The starting design is a nanobody that lays its CDR3 loop along a strand of the target, a Halobacterial output domain-containing protein, and against the neighboring helices.

Target sequence: MSDGSDDRDTGRRFTFDPDEQPSTVVTEAVAEVRDLEQDELPPLYDAIDGDRLDDVVRSDDPLPAGEPVRVRFRYAGCEITVTSHGAITVSEVDSDDDR

Starting nanobody: QVQLVESGGGLVQAGGSLRLSCAVSGRNFRIYAMGWFRQAPGKEREFVAGINWDDGSTYVADSAKGRFTISRDNAKNSVYLQMDSLKPEDTALYYCAATVITLLGRNGAVVSRDYWGQGTQVTVSS

Computed backbone of the complex, before any changes:
């Protein structure tokens, strides 16, 4: 088990409801974490296709094929993790080589 | 879509041996890790053994140490569980599990998924 430093450094947690698009909540969450307006962020599509993200995470298939789903990517200076259980984690990444 | 196919279960006398096999089939995936879990009637599913795909390192649960050995065949995308010195307490439905990863988009986005087989029954008679 990792020590508690992982929790403090993993960033902020957000959630999306079943009727929300994960891609929309991601941009809102990143804007809040970065303390920016949404129009100050780069287009999400430069990092990930938002429709594809939404489709992958919101699978309607009740079969146990590949659950839980987790998508990890970088966007707007942050590391983002989105899960099919409705969790979004946003951690700011230093402006060094860790892009 | 990725599928896991288990085989090798059966009925065996206590002290005997079985070898379970599990193959991953599908397209456009990389295996991150594979392993075996088991569930006896009325009990929670428990970890038995796992193997990391990159370096081949293994982990075996205490209840199986010294008796079970996990191994892999990279070319066949397969994992094996050699079970020796079987006890009646090893009776369970054994599930193969895999964590696989795929790339999503052009900027290094990674999707990971856990897949489970349907299970293969191991029964150890006293």
């Amino acid at each position: 088990m990792s020590d508690g430093s992982d929790d403090r450094d993993t960033g902020r947690r957000f959630t999306f409801d079943p009727d929300e698009q994960p891609s929309t909540v991601v941009t809102e969450a990143v804007a809040e974490v970065r303390d920016l307006e949404q129009d100050e962020l780069p287009p999400l599509y430069d990092a990930i296709d938002g429709d594809r993200l939404d489709d992958v995470v919101r699978s309607d298939d009740p079969l146990p094929a590949g659950e839980p789903v987790r998508v990890r990517f970088r966007y707007a200076g942050c590391e983002i993790t989105v899960t099919s259980h409705g969790a979004i984690t946003v951690s700011e990444v230093d402006s060094d080589d860790d892009r | 879509q990725v599928q896991l196919v288990e085989s090798g279960g059966g009925l065996v006398q206590a002290g005997g041996s079985l070898r379970l096999s599990c193959a991953v089939s599908g397209r456009n995936f990389r295996i991150y890790a594979m392993g075996w879990f088991r569930q006896a009637p009325g009990k929670e599913r428990e970890f038995v053994a796992g193997i990391n795909w990159d370096d081949g390192s293994t982990y075996v649960a205490d209840s199986a140490k010294g008796r079970f050995t996990i191994s892999r065949d990279n070319a066949k995308n397969s994992v094996y569980l050699q079970m020796d010195s079987l006890k009646p307490e090893d009776t369970a439905l054994y599930y193969c599990a895999a964590t696989v990863i795929t790339l999503l988009g052009r900027n290094g986005a990674v999707v990971s998924r856990d897949y489970w087989g349907q299970g293969t029954q191991v029964t150890v008679s006293s």

Numbering runs sequentially along each chain, not by an antibody scheme. Binder Val110, Ser112 and Asp114 make backbone-to-backbone hydrogen bonds with target Arg72, Arg70 and Glu67, respectively. On the helical side, binder Leu104 rests on target Ile48 and Arg52. Every structure here, like every gain, loss or tie, is computed rather than measured. Each variant is built on the template, the best design so far.

Does the variant with Asn107→Glu, Asp114→Arg and Tyr115→Phe lose or gain affinity? It is predicted to lose a great deal. In the template, binder Asn107 hydrogen-bonds to the target's Asp46 backbone, Asp114 pairs with its Glu67, and Tyr115 lies against its Ala65 and Gly66. The variant cannot be placed reliably, and no single mutation can be blamed.

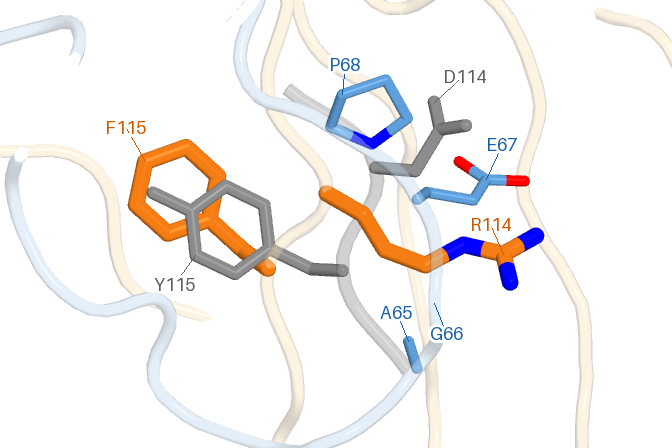
Asp114→Arg and Tyr115→Phe near target Ala65 to Pro68, with old side chains gray, new ones orange and target residues blue. Each close-up shows one of several predicted models, with close polar atoms joined by dashes; a bond that most other predictions lack is treated as absent in the text.

True or false: Val110→Thr favors binding. True, by prediction, and this variant becomes the template. The backbone bond to target Arg72 is unchanged, so the contacts do not explain the gain. Threonine keeps valine's strand-friendly branching, and its hydroxyl may better suit a polar neighbor.

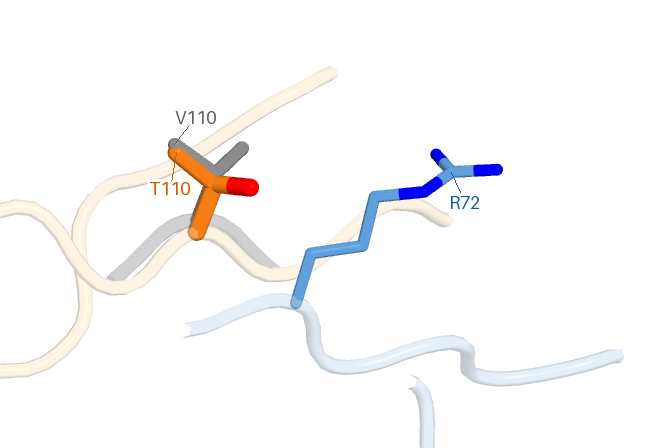
Val110→Thr beside target Arg72.

How would Ala109→Pro change the interaction? It is expected to weaken it greatly. The alanine nestles against target Ile48 and Phe73, whereas the variant has no dependable binding position. Proline restricts the backbone and may distort the loop just where strand pairing begins.

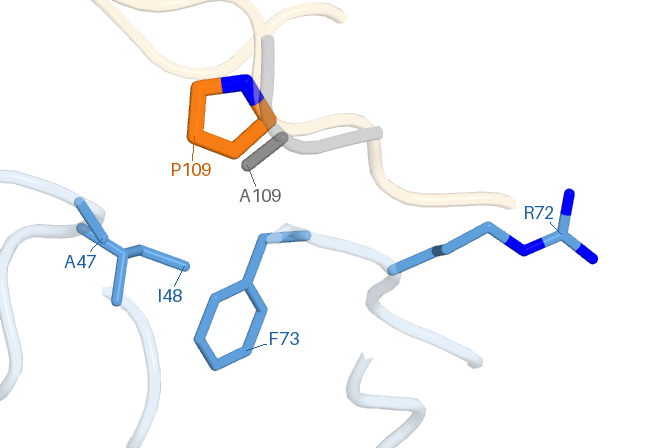
Ala109→Pro near target Ile48 and Phe73.

Does Asn107→Leu make the nanobody bind better? No, predicted binding is far worse. Leucine's side chain cannot replace asparagine's hydrogen bond to the target's Asp46 backbone, and no convincing complex emerges. That bond may anchor the loop to the helix.

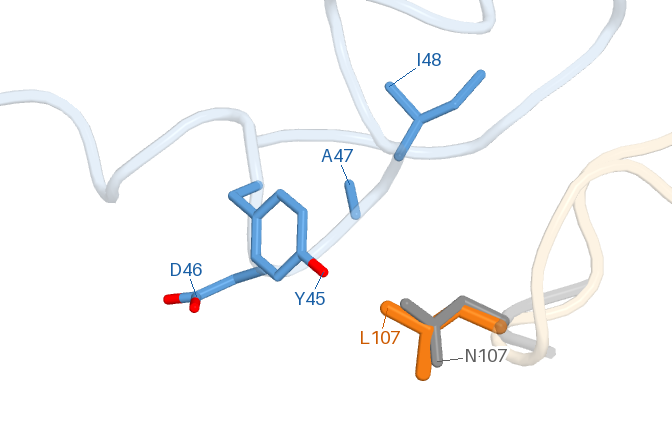
Asn107→Leu beside target Tyr45 to Ile48.

Is affinity lost or gained with Asn107→Lys, Arg113→Val and Asp114→His? Much is lost in the prediction. These mutations replace the asparagine bonded to target Asp46, the arginine lying on target Gly66 and Val69, and the aspartate meeting target Glu67 and Pro68. The new arrangement is uncertain, as is each mutation's share of the loss.

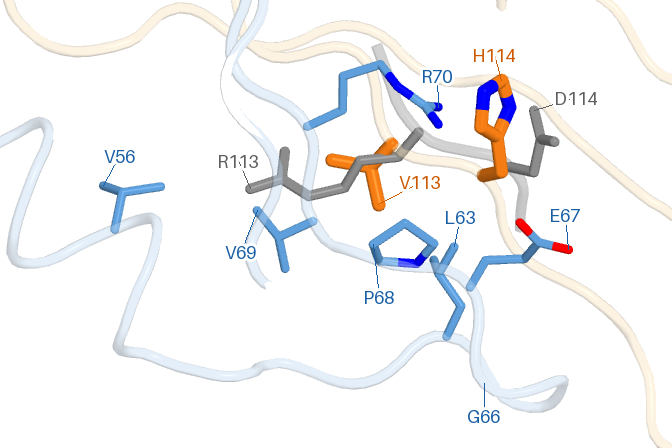
Arg113→Val and Asp114→His near target Gly66 to Arg70.

True or false: Leu104→Phe, Ser112→Glu and Asp114→Ile together favor binding. True, with a large predicted gain, and all three enter the template. Phe104 keeps leucine's contacts with target Ile48 and Arg52 and also reaches Leu53, Val56 and Val71, suggesting that the ring better fills a hydrophobic pocket between helix and strand. Glu112 retains the backbone bond to target Arg70 and adds salt bridges to target Arg8 and Arg70. Ile114 rests against target Glu67 without the former backbone bond.

The nanobody also shifts: its CDR1 residue Tyr32 meets target Arg8, while its Ala109 leaves target Ile48 and its Val111 leaves target Val56. The credit belongs to the combination.

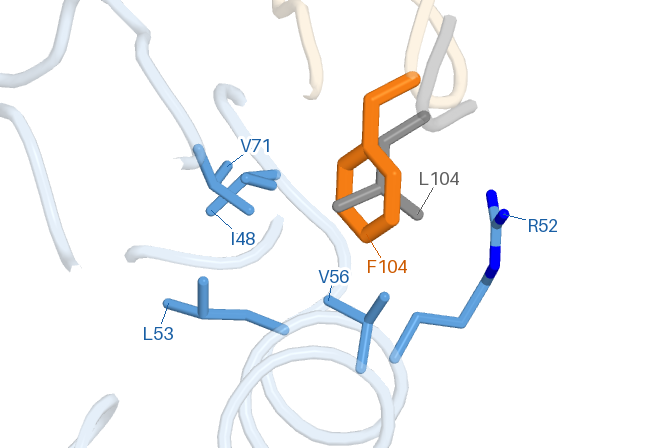
Leu104→Phe among target Ile48, Arg52, Leu53, Val56 and Val71.

What would Tyr32→Ala, Thr110→Val and Ile114→Trp do to the interaction? They are predicted to weaken it. Val110 adds contact with target Arg72, and Trp114 hydrogen-bonds to target Glu67. However, target Arg8 loses both the tyrosine and its salt bridge to binder Glu112, which may outweigh the additions.

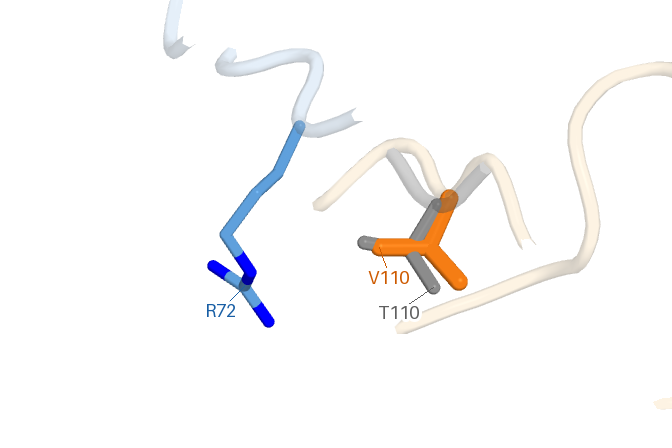
Thr110→Val beside target Arg72.

Does Phe104→Tyr improve binding? No, computed binding falls sharply. Tyrosine hydrogen-bonds to the target's Arg52 backbone but no longer reaches its Leu53 or Val71, and binder Tyr32 and Glu112 let go of target Arg8. The hydroxyl probably keeps the ring from settling into the nonpolar pocket.

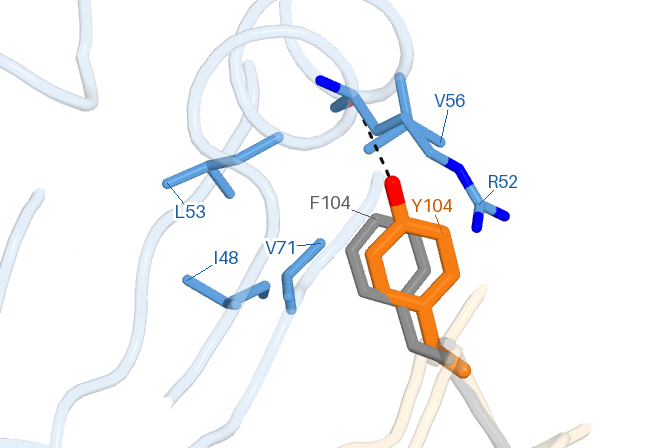
Phe104→Tyr among target Ile48, Arg52, Leu53, Val56 and Val71.

Does the Arg113→Met variant lose or gain affinity? It loses heavily, as modelled. Methionine still touches target Val69, but binder Tyr32 and Glu112 lose target Arg8, and Glu112 no longer lies snugly against target Arg70. The local contact does not explain this; arginine's length or charge may help position the loop.

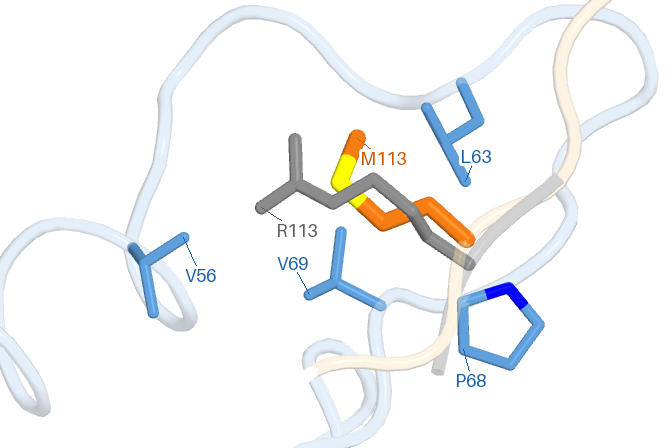
Arg113→Met near target Val56, Leu63, Pro68 and Val69.

True or false: Glu112→Asp favors binding. False; it is predicted to disfavor it strongly. Aspartate keeps its hold on target Arg70 but bridges to target Arg72 instead of Arg8, which binder Tyr32 also leaves. A new bond from binder Asn107 to the target's Ala47 backbone does not compensate. With the charge unchanged, glutamate's longer reach seems to matter.

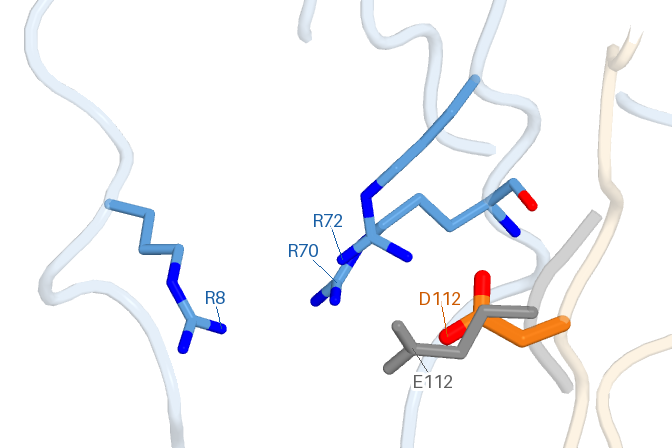
Glu112→Asp among target Arg8, Arg70 and Arg72.

How would Phe104→Leu, Glu112→Ser and Ile114→Glu alter the interaction? They would greatly weaken it, by computation. Leucine reaches only target Ile48 and Arg52, serine forms no salt bridges, and Glu114 touches target Glu67 as isoleucine does. The nanobody shifts, regaining some early contacts. This partial reversal suggests that Phe104, Glu112 or both underlie the earlier gain.

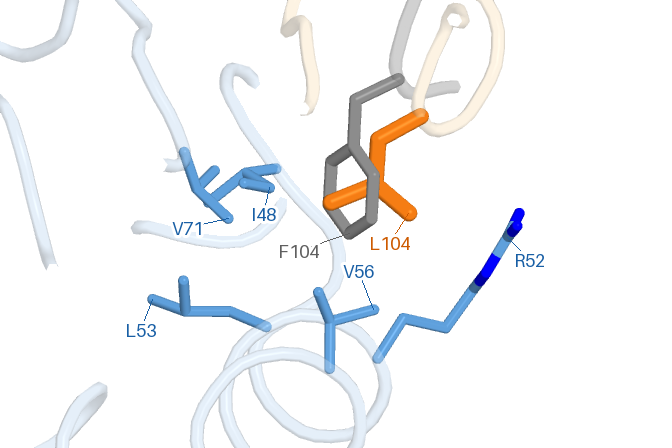
Phe104→Leu among target Ile48, Arg52, Leu53, Val56 and Val71.

Does Thr110→Gln make binding better? No, it is predicted to be worse. Glutamine adds a hydrogen bond to target Arg72, but binder Tyr32 leaves target Arg8 and Glu112 loses its close fit against target Arg70. The longer, more flexible side chain may support the strand less well.

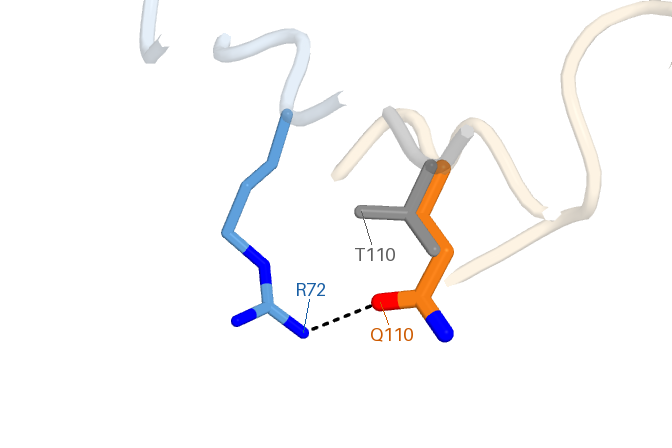
Thr110→Gln beside target Arg72.

Does affinity fall or rise with Tyr32→Ile, Thr110→Pro and Glu112→Ile? Predicted affinity falls steeply. No trustworthy arrangement emerges, so chemistry offers the only clues. Proline lacks the amide hydrogen used in strand pairing, here with target Arg72, while the isoleucines replace the ring and the charge that engage target Arg8.

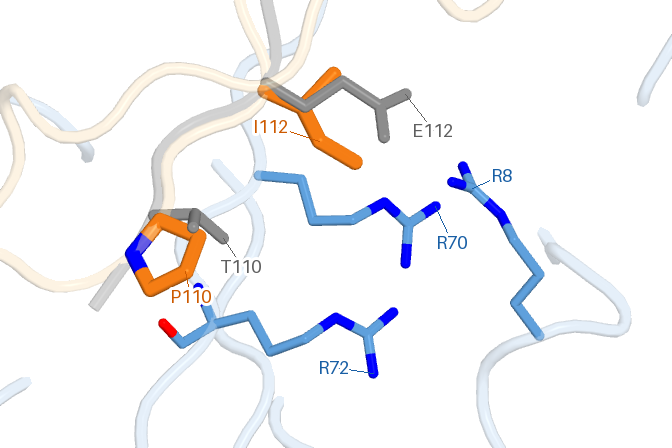
Thr110→Pro and Glu112→Ile, overlaid on the template's pose, near target Arg8, Arg70 and Arg72.

True or false: Ile114→Leu favors binding. False; predicted binding stays about the same, and the template keeps isoleucine. Both side chains lean on target Glu67, and binder Asn107 gains a bond to the target's Ala47 backbone without evident benefit. The exact branching at 114 appears unimportant.

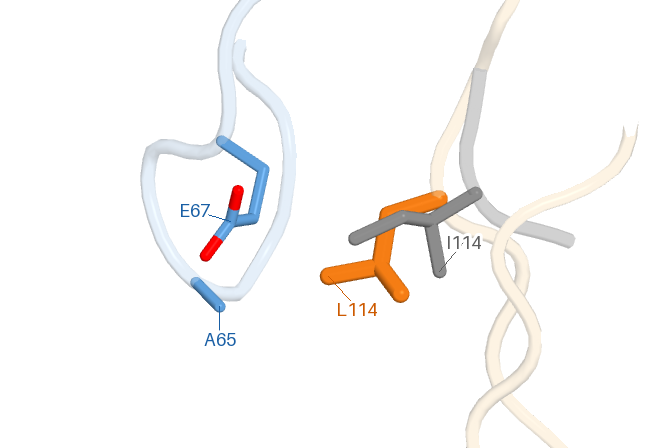
Ile114→Leu near target Ala65 and Glu67.

How would Phe104→Ile, Thr110→Val and Arg113→Glu affect the interaction? They are expected to weaken it severely. The variant's placement is too uncertain to read contacts from. It removes the ring from the pocket, undoes the favorable threonine and reverses a charge beside target Val69, any of which could contribute.

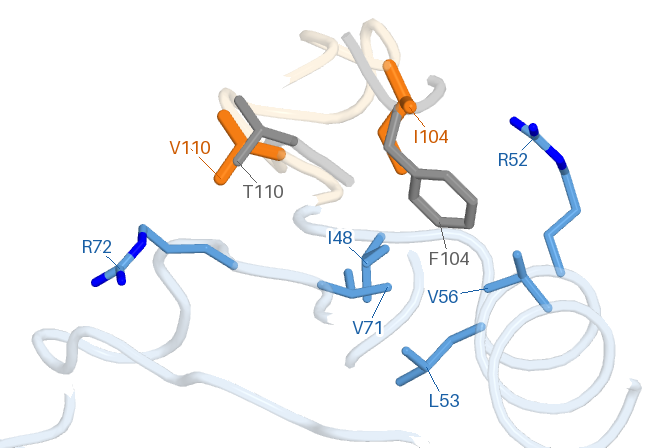
Phe104→Ile and Thr110→Val, overlaid on the template's pose, near target Ile48, Leu53, Val71 and Arg72.

Do Phe104→Thr, Val111→Ala and Ile114→Gln help the nanobody bind? No, computed binding is much poorer. No clear binding position is found. Smaller side chains probably leave the pocket and target Val71 poorly covered, though their effect cannot be separated from the change beside target Glu67.

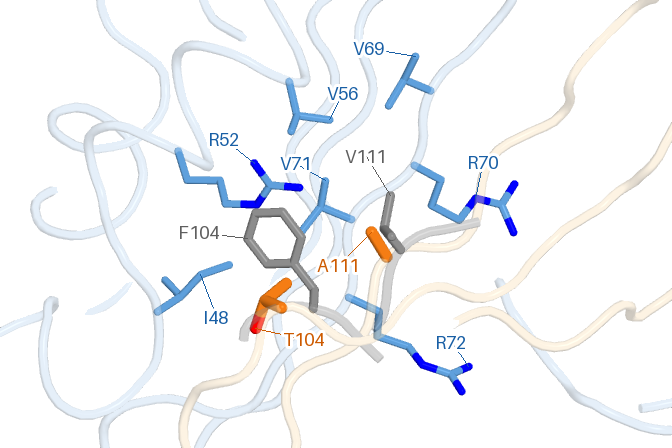
Phe104→Thr and Val111→Ala near target Ile48, Val56 and Val71.

The best design overall carries Leu104→Phe, Val110→Thr, Ser112→Glu and Asp114→Ile. It is predicted to bind far better than the start, with moderate confidence in its modelled interface.

Final nanobody: QVQLVESGGGLVQAGGSLRLSCAVSGRNFRIYAMGWFRQAPGKEREFVAGINWDDGSTYVADSAKGRFTISRDNAKNSVYLQMDSLKPEDTALYYCAATVITLFGRNGATVERIYWGQGTQVTVSS

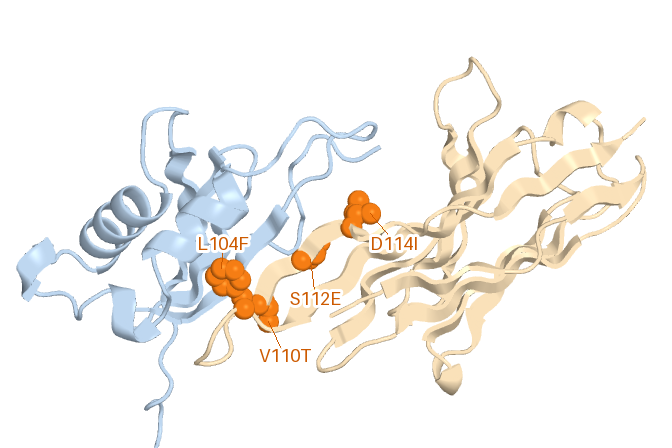
The final complex, with the target pale blue, the binder pale orange and side chains that differ from the start as orange spheres.

For this target, the predictions favor a CDR3 that pairs its backbone with target Arg70 and Arg72 while filling the adjacent hydrophobic pocket. On the binder, that means phenylalanine at 104, threonine at 110, and at 112 a glutamate long enough to reach target Arg8 as well as Arg70. They also favor keeping Asn107 for its bond to the helix backbone, a small alanine at 109 and arginine at 113. Tyr32 and Val111 make plausible supporting contacts, though neither is tested alone, and 114 accepts isoleucine or leucine.

The predictions disfavor proline in or beside the paired stretch, a hydroxyl on the pocket ring and a shorter acid at 112. They also caution against adding a hydrogen bond at the expense of pocket packing or the contacts with target Arg8.